# Reading a minibinder's interface with a bacterial ATP-binding cassette protein

The surface covered by the binder ran from an exposed strand edge, across a leucine-rich stretch of loops and helices, to a patch bearing two arginines and an aspartate. It belonged to the target, a bacterial ATP-binding cassette domain-containing protein.

Target sequence: MNLLAVRDLVVGWERPVAGPLSFSVGRGEIVALAGPNGAGKSTVFAALAGEGHVFSGEPSLAPGLRLGFQTQGMPPLEGLPLCGRDLLGLTGAVPAGLPPWLERCLDRRLDRLSGGQRQYLALWAILMAPADVLLLDEPTNNLDAAGLAHLSGVLRERAAAGAGILLVSHDADFVAGLGARSVELTPRPPSLPGGMGAAAAQEGALP

The 66-residue minibinder met this surface with a short strand and two helices.

Starting binder: PKKVLLKELWELIMSVFAELKEKYRGKLEAAGEETLEAVEEEIRIENLPMLREKLRQRLDSIENNQ

Structure prediction before any mutation:
Amino acid sequence: MNLLAVRDLVVGWERPVAGPLSFSVGRGEIVALAGPNGAGKSTVFAALAGEGHVFSGEPSLAPGLRLGFQTQGMPPLEGLPLCGRDLLGLTGAVPAGLPPWLERCLDRRLDRLSGGQRQYLALWAILMAPADVLLLDEPTNNLDAAGLAHLSGVLRERAAAGAGILLVSHDADFVAGLGARSVELTPRPPSLPGGMGAAAAQEGALP
Amino acid sequence: PKKVLLKELWELIMSVFAELKEKYRGKLEAAGEETLEAVEEEIRIENLPMLREKLRQRLDSIENNQ
């Protein structure tokens, strides 16, 4: 059944930025949040993470749900004496299944890995943590074809094991290859006196 | 629901190690270039359990506030 559900979700910061949006994520389901740049996809993810402001449609979460939430970005790591194995241990992510070229580097310091190695390892720290739902924000960025194939296989394995997955990716072929159900986020019109919402009301589609 | 957010994990890690760099400043300053890595490794080993406990406490706090 549903692990995560939203109905008419509207989110933003000082003002609404994204929504209304309705969707659910069930066990074993891979859902892709689609839409043009500027439609508020990152704001939806932020709201699901508990940031920003929910103006309506508060998310419904299964009791006891564990969320794994991967976001883009990495702090400066120079001088940080942690290795990859330490990072995985902190989240409880299992190292089994890592590509050999990354598994061999688990005991190297993070500041001695390439950017691509650090990025995939940081993704792995969430991807393979004990979680019921994974929220992945552009996990395909900067991956070559081999990395994309590996990630696709892992996502399918996590879904087959009962995880729910919500992701944003600009790689349309990757999303199609996963067989992900697509949920469209349409841009909100600018807030204007007396003119608000005419186009949005006419388009009131649910996925 | 318990949440493991990568951004917050990085923030916690960086905050803890900023404090540790200050706590161990004398030992780090006494280390030469050739021994600095060994001193940093010692700091990691001595404090990794504390970092794990801080993360565990953060997760428990979030759960209790649900």

All structures and outcomes here were computed, and none was measured in a laboratory. Each mutant was made from, and compared with, the best design so far, called the baseline.

## Helix 2 and the charged patch

The predicted consequence of E37K was weakened binding. Binder E37 had formed a salt bridge with target R112, whereas the lysine found no steady partner, and binder L51 also lost its contact with target L90. A positive side chain was probably a poor match for the nearby arginines.

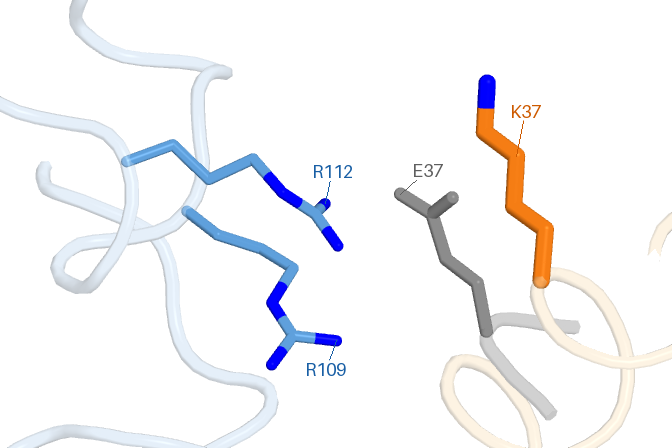
E37K is shown with target R109 and R112, with the old side chain in gray, the new one in orange and target residues in blue. Only one of the repeated predictions is pictured each time, with dashes for its possible hydrogen bonds; the text counts only contacts that most of the models share.

Here R52V lowered predicted binding. Binder R52 had rested against target L90, which the short valine hardly reached. Contacts shifted elsewhere too: binder M14 left target L80, and binder F17 and R44 left target L82, although binder L51 picked it up. Arginine's long side chain may have helped seat both helices.

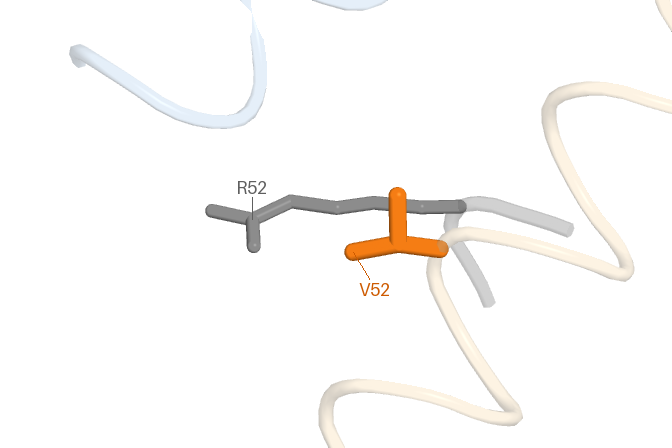
R52V is shown with the old binder laid onto the new pose.

The binder with R44G was expected to bind less avidly than the baseline. R44 had lain against target P81, L82 and D86 and formed a salt bridge with D86, while glycine only grazed P81. The bridges from binder E37 and E40 also vanished, though binder E41 found target R112. Removing the side chain, and perhaps loosening the helix, seemed to disturb the whole patch.

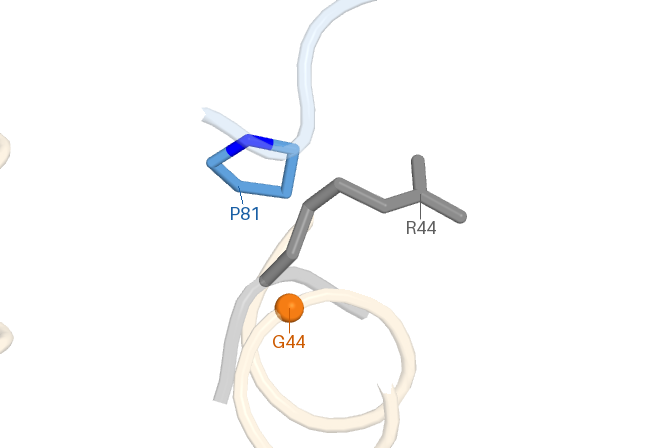
R44G is shown beside target P81, with the old binder laid onto the new pose.

The computed binding call for E37Y with E41K was a loss. Tyrosine gave up the salt bridge and merely brushed target R109 and R112, while binder position 41 had no steady contact before or after. Removing two acids near arginines was a plausible cause, but the edits' effects could not be separated.

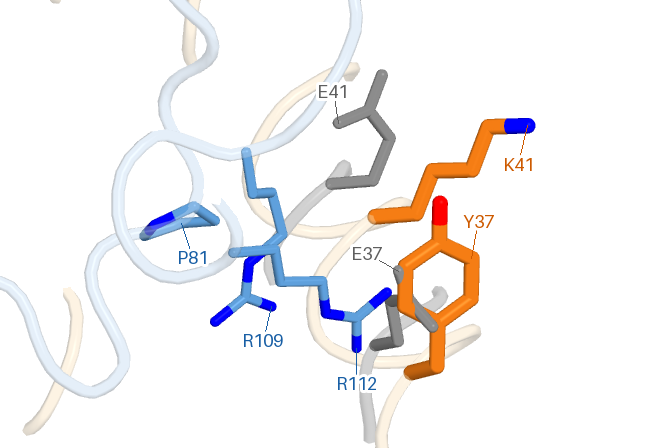
E37Y and E41K are shown with target P81, R109 and R112.

## The strand and helix 1

The predicted consequence of P1M with L5I was preserved binding. Methionine kept proline's contacts with target L61 and L65 and added L67, while isoleucine kept target F69 and added A49. The extra contacts brought no clear advantage, so the starting design remained the baseline.

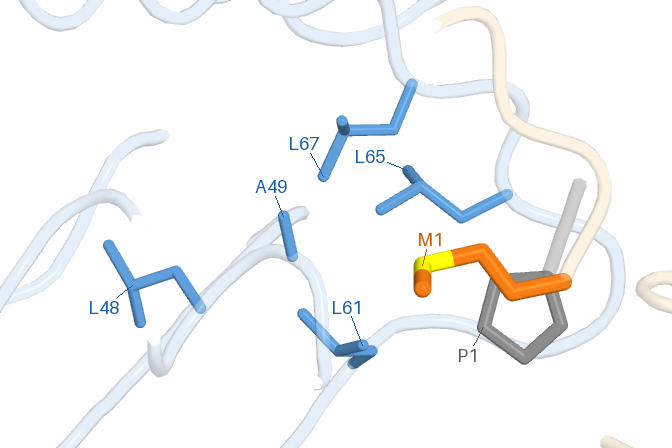
P1M is shown with target L48, A49, L61, L65 and L67.

Here K7N with F17V sharply lowered predicted binding. Binder position 7 only skimmed target T71 in either form. Binder F17, however, had spanned target L80, P81 and L82, and valine no longer reached L82. Binder M14 also lost target P75, and binder L51 lost target L90. The missing ring was the likelier cause, though this pair alone could not establish that.

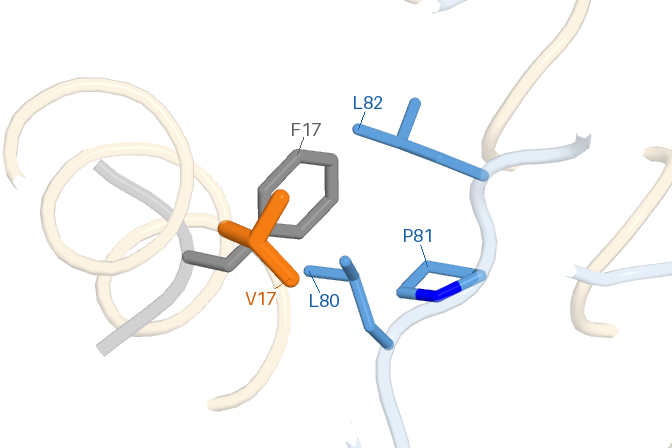
F17V is shown with target L80, P81 and L82.

The binder with L5V and L9G was expected to bind less avidly than the baseline. Binder position 5 traded target F69 for A49, and glycine gave up the packing of L9 against target L87 and L90. The pose shifted, with binder K2 losing its backbone hydrogen bonds to target L65 and L67 and binder V4 gaining one to L65. Either loss of hydrophobic bulk might have let the strand slip.

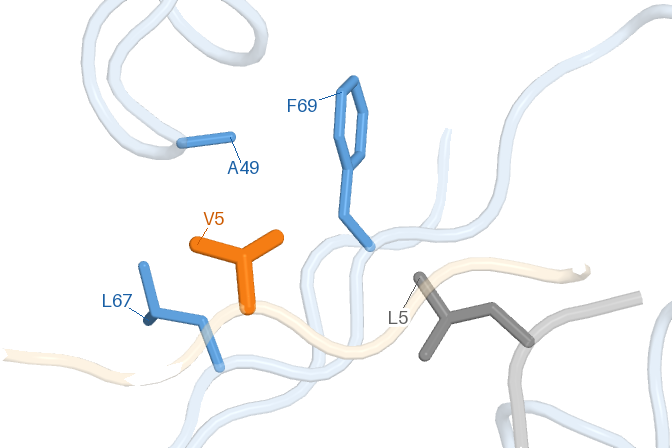
L5V is shown with target A49, L67 and F69, with the old binder laid onto the new pose.

The computed binding call for L6S was a gain. At the start of binder helix 1, leucine had touched target Q70, A122 and I126. Serine kept the I126 contact and the backbone hydrogen bond to target F69, and added hydrogen bonds to target T71, including its backbone. A small hydroxyl group apparently suited this spot by satisfying polar groups that leucine could not. L6S was carried forward into the baseline.

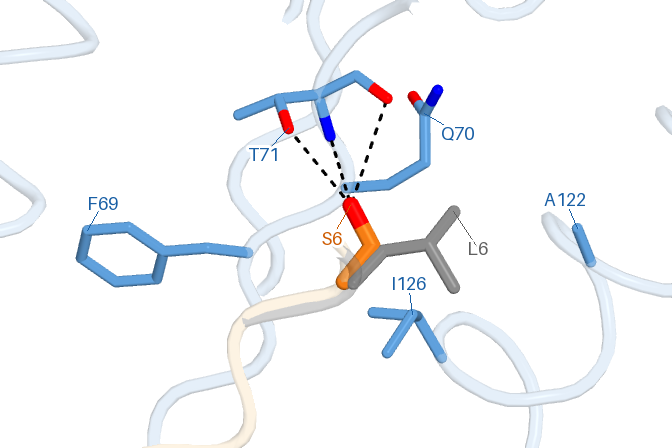
L6S is shown with target F69, Q70, T71, A122 and I126.

The predicted consequence of K3F was unchanged binding. In the binder's strand, lysine had leaned on target L67, and phenylalanine touched both L67 and L61. The strand paired through its backbone, which may explain why this side chain mattered little.

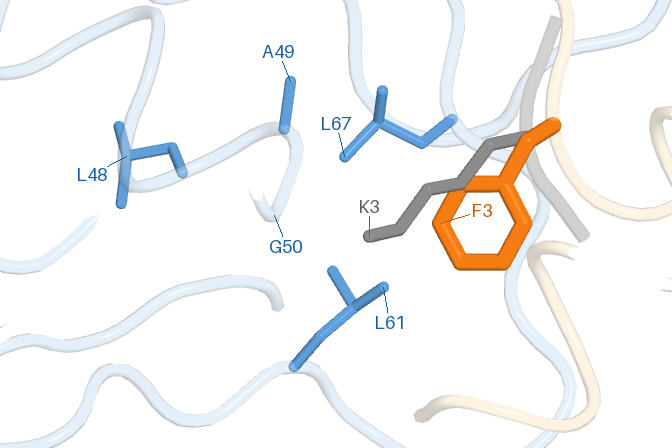
K3F is shown with target L48, A49, G50, L61 and L67.

Here K3H kept predicted binding steady. Histidine retained target L67, hydrogen-bonded to its backbone and reached target R66. Meanwhile, binder P1 left target L61 and L65, and binder K2 lost its backbone bond to L65. Gains and losses may have cancelled, and neither edit at position 3 was kept.

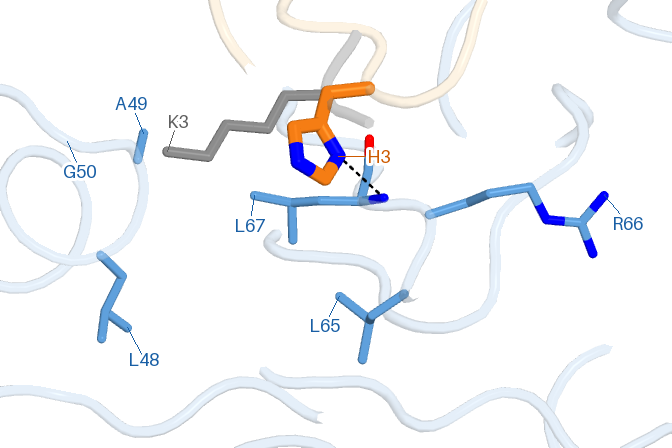
K3H is shown with target residues including A49, L65, R66 and L67.

## Along helix 2 and at the strand's tip

The binder with R52L was expected to bind less avidly than the baseline. Leucine settled against target L82 and D86 instead of L90, and binder E40 lost its bridge to target R109. As with valine, binder M14 left target L80 and binder F17 left target L82. The repeated pattern suggested that shorter, nonpolar residues here altered how helix 1 sat on the target.

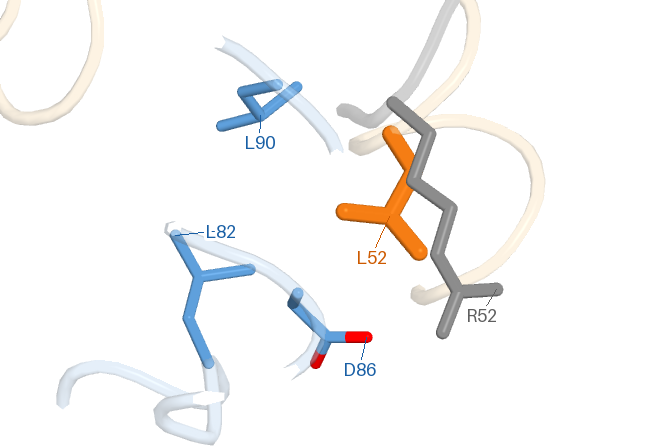
R52L is shown with target L82, D86 and L90, with the old binder laid onto the new pose.

The computed binding call for E40D was a loss. Aspartate kept the salt bridge to target R109 and even added contact with target P81, so the contacts did not explain the result.

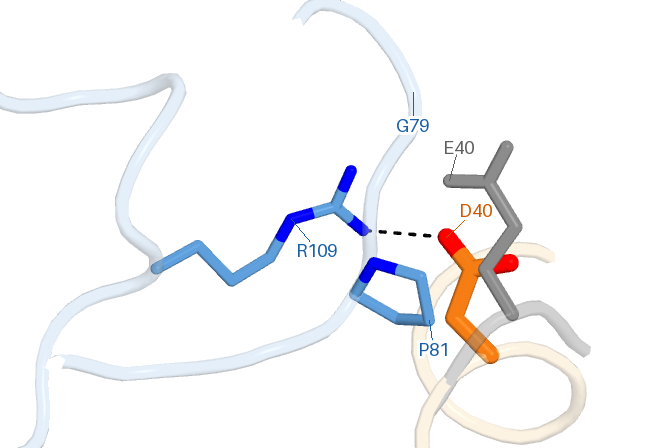
E40D is shown with target G79, P81 and R109.

The predicted consequence of E37D with L48F was preserved binding. Aspartate held the bridge to target R112 and added one to R109. Phenylalanine spread over target L82, D86 and L90, where binder L48 had touched only D86. The result fitted a preference for an acid at position 37, although the edits could have offset each other. Neither was carried forward.

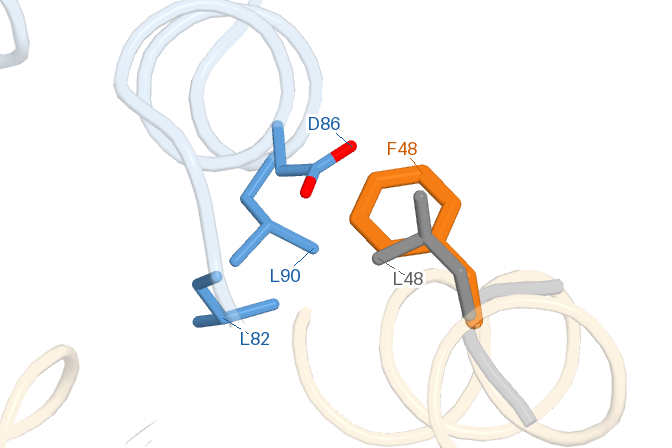
Binder edit L48F is shown with target L82, D86 and L90.

Here K2W left predicted binding about level. At the tip of the binder's strand, tryptophan lay against target R66, P130 and A131 and kept the backbone bond to target L67. The bond to target L65 was lost, as was binder P1's contact there. New packing seemed to come at the cost of strand pairing, and the baseline stayed as it was.

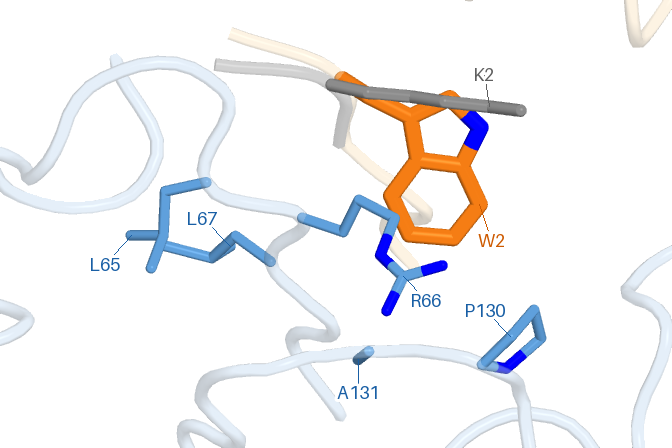
K2W is shown with target L65, R66, L67, P130 and A131.

## Around the target's L80–L82 loop

The binder with L48V and L51M was expected to bind less avidly than the baseline. Valine still touched target D86, but methionine lay against target L82 where leucine had met L90, and binder M14 lost target L80. Thinner coverage of these leucines may have been responsible, though neither edit was tested alone.

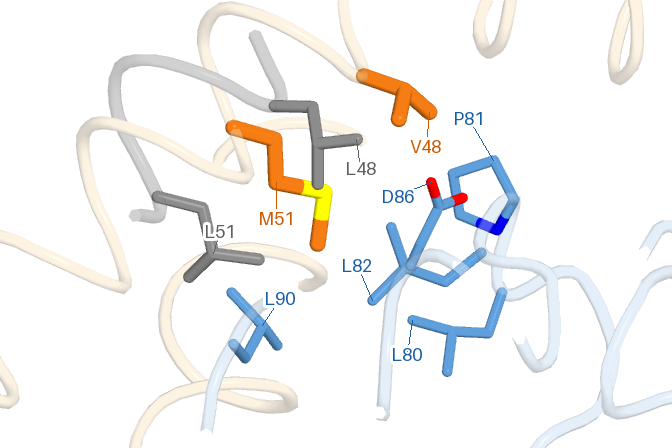
Binder edits L48V and L51M are shown with target L80, P81, L82, D86 and L90.

The computed binding call for F17L was a large loss. Like valine before it, leucine kept target L80 and P81 but missed L82. This time the edit stood alone, suggesting that hydrophobicity was not enough and that the loop favored a broad aromatic ring.

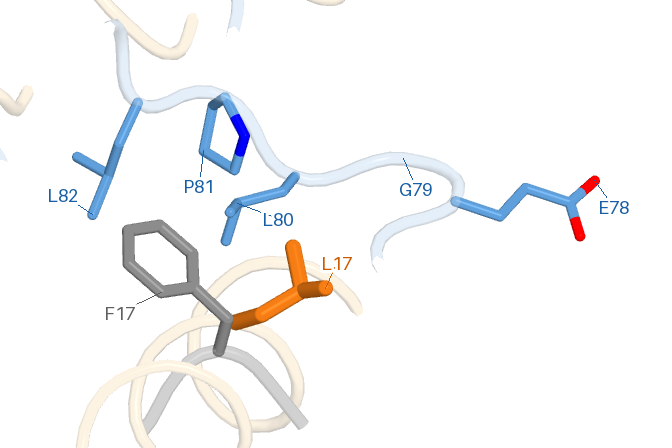
F17L is shown with target E78, G79, L80, P81 and L82.

The predicted consequence of L5I with N47L was strengthened binding. Binder N47 had made no steady contact, whereas leucine nestled against target P81 and L82. Isoleucine kept target F69 but lost A49, which binder L5 touched in this baseline. Elsewhere, binder K7 engaged target T71 and binder F17 reached target G79, while binder V4 and L9 left target T91 and binder I13 left target L82. New hydrophobic cover on the loop was a plausible explanation, especially as L5I had appeared in a neutral mutant, but neither edit was isolated. Both were kept.

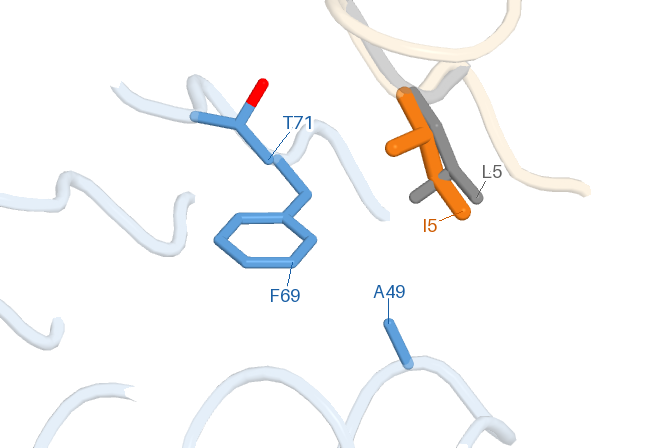
L5I is shown with target A49, F69 and T71.

## The interface as a whole

The best design overall carried L5I, L6S and N47L. It was predicted to bind far better than the starting design, and its interface was modelled with confidence.

Final binder: PKKVISKELWELIMSVFAELKEKYRGKLEAAGEETLEAVEEEIRIELLPMLREKLRQRLDSIENNQ

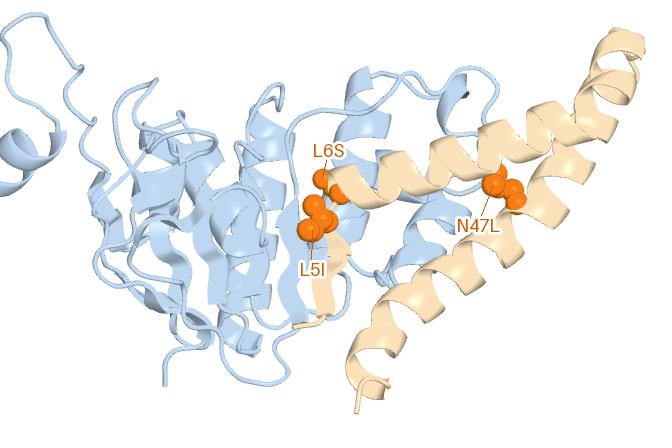
The final complex is shown with the target in pale blue, the binder in pale orange and the side chains that differ from the start as orange spheres.

At the strand edge, the predictions favored backbone pairing from binder positions 2, 4 and 6 to target L65, L67 and F69, with a serine at 6 to hydrogen-bond to target T71. Binder positions 1 to 3 tolerated different side chains without benefit.

Across the hydrophobic stretch, the predictions most strongly favored keeping phenylalanine at binder position 17, alongside W10, I13 and M14, which were never edited. The best design also placed leucine at 47 against target P81 and L82, introduced together with isoleucine at 5, and retained leucines at 48 and 51. At the charged patch, the predictions favored an acid at binder position 37, glutamate at 40 and arginine at 44, facing target R112, R109 and D86 respectively.

The binder edits they disfavored were a smaller aliphatic residue at 17, loss of the negative charge at 37, a shorter acid at 40, glycine at 44, and valine or leucine in place of R52, along with the pairs L5V with L9G and L48V with L51M.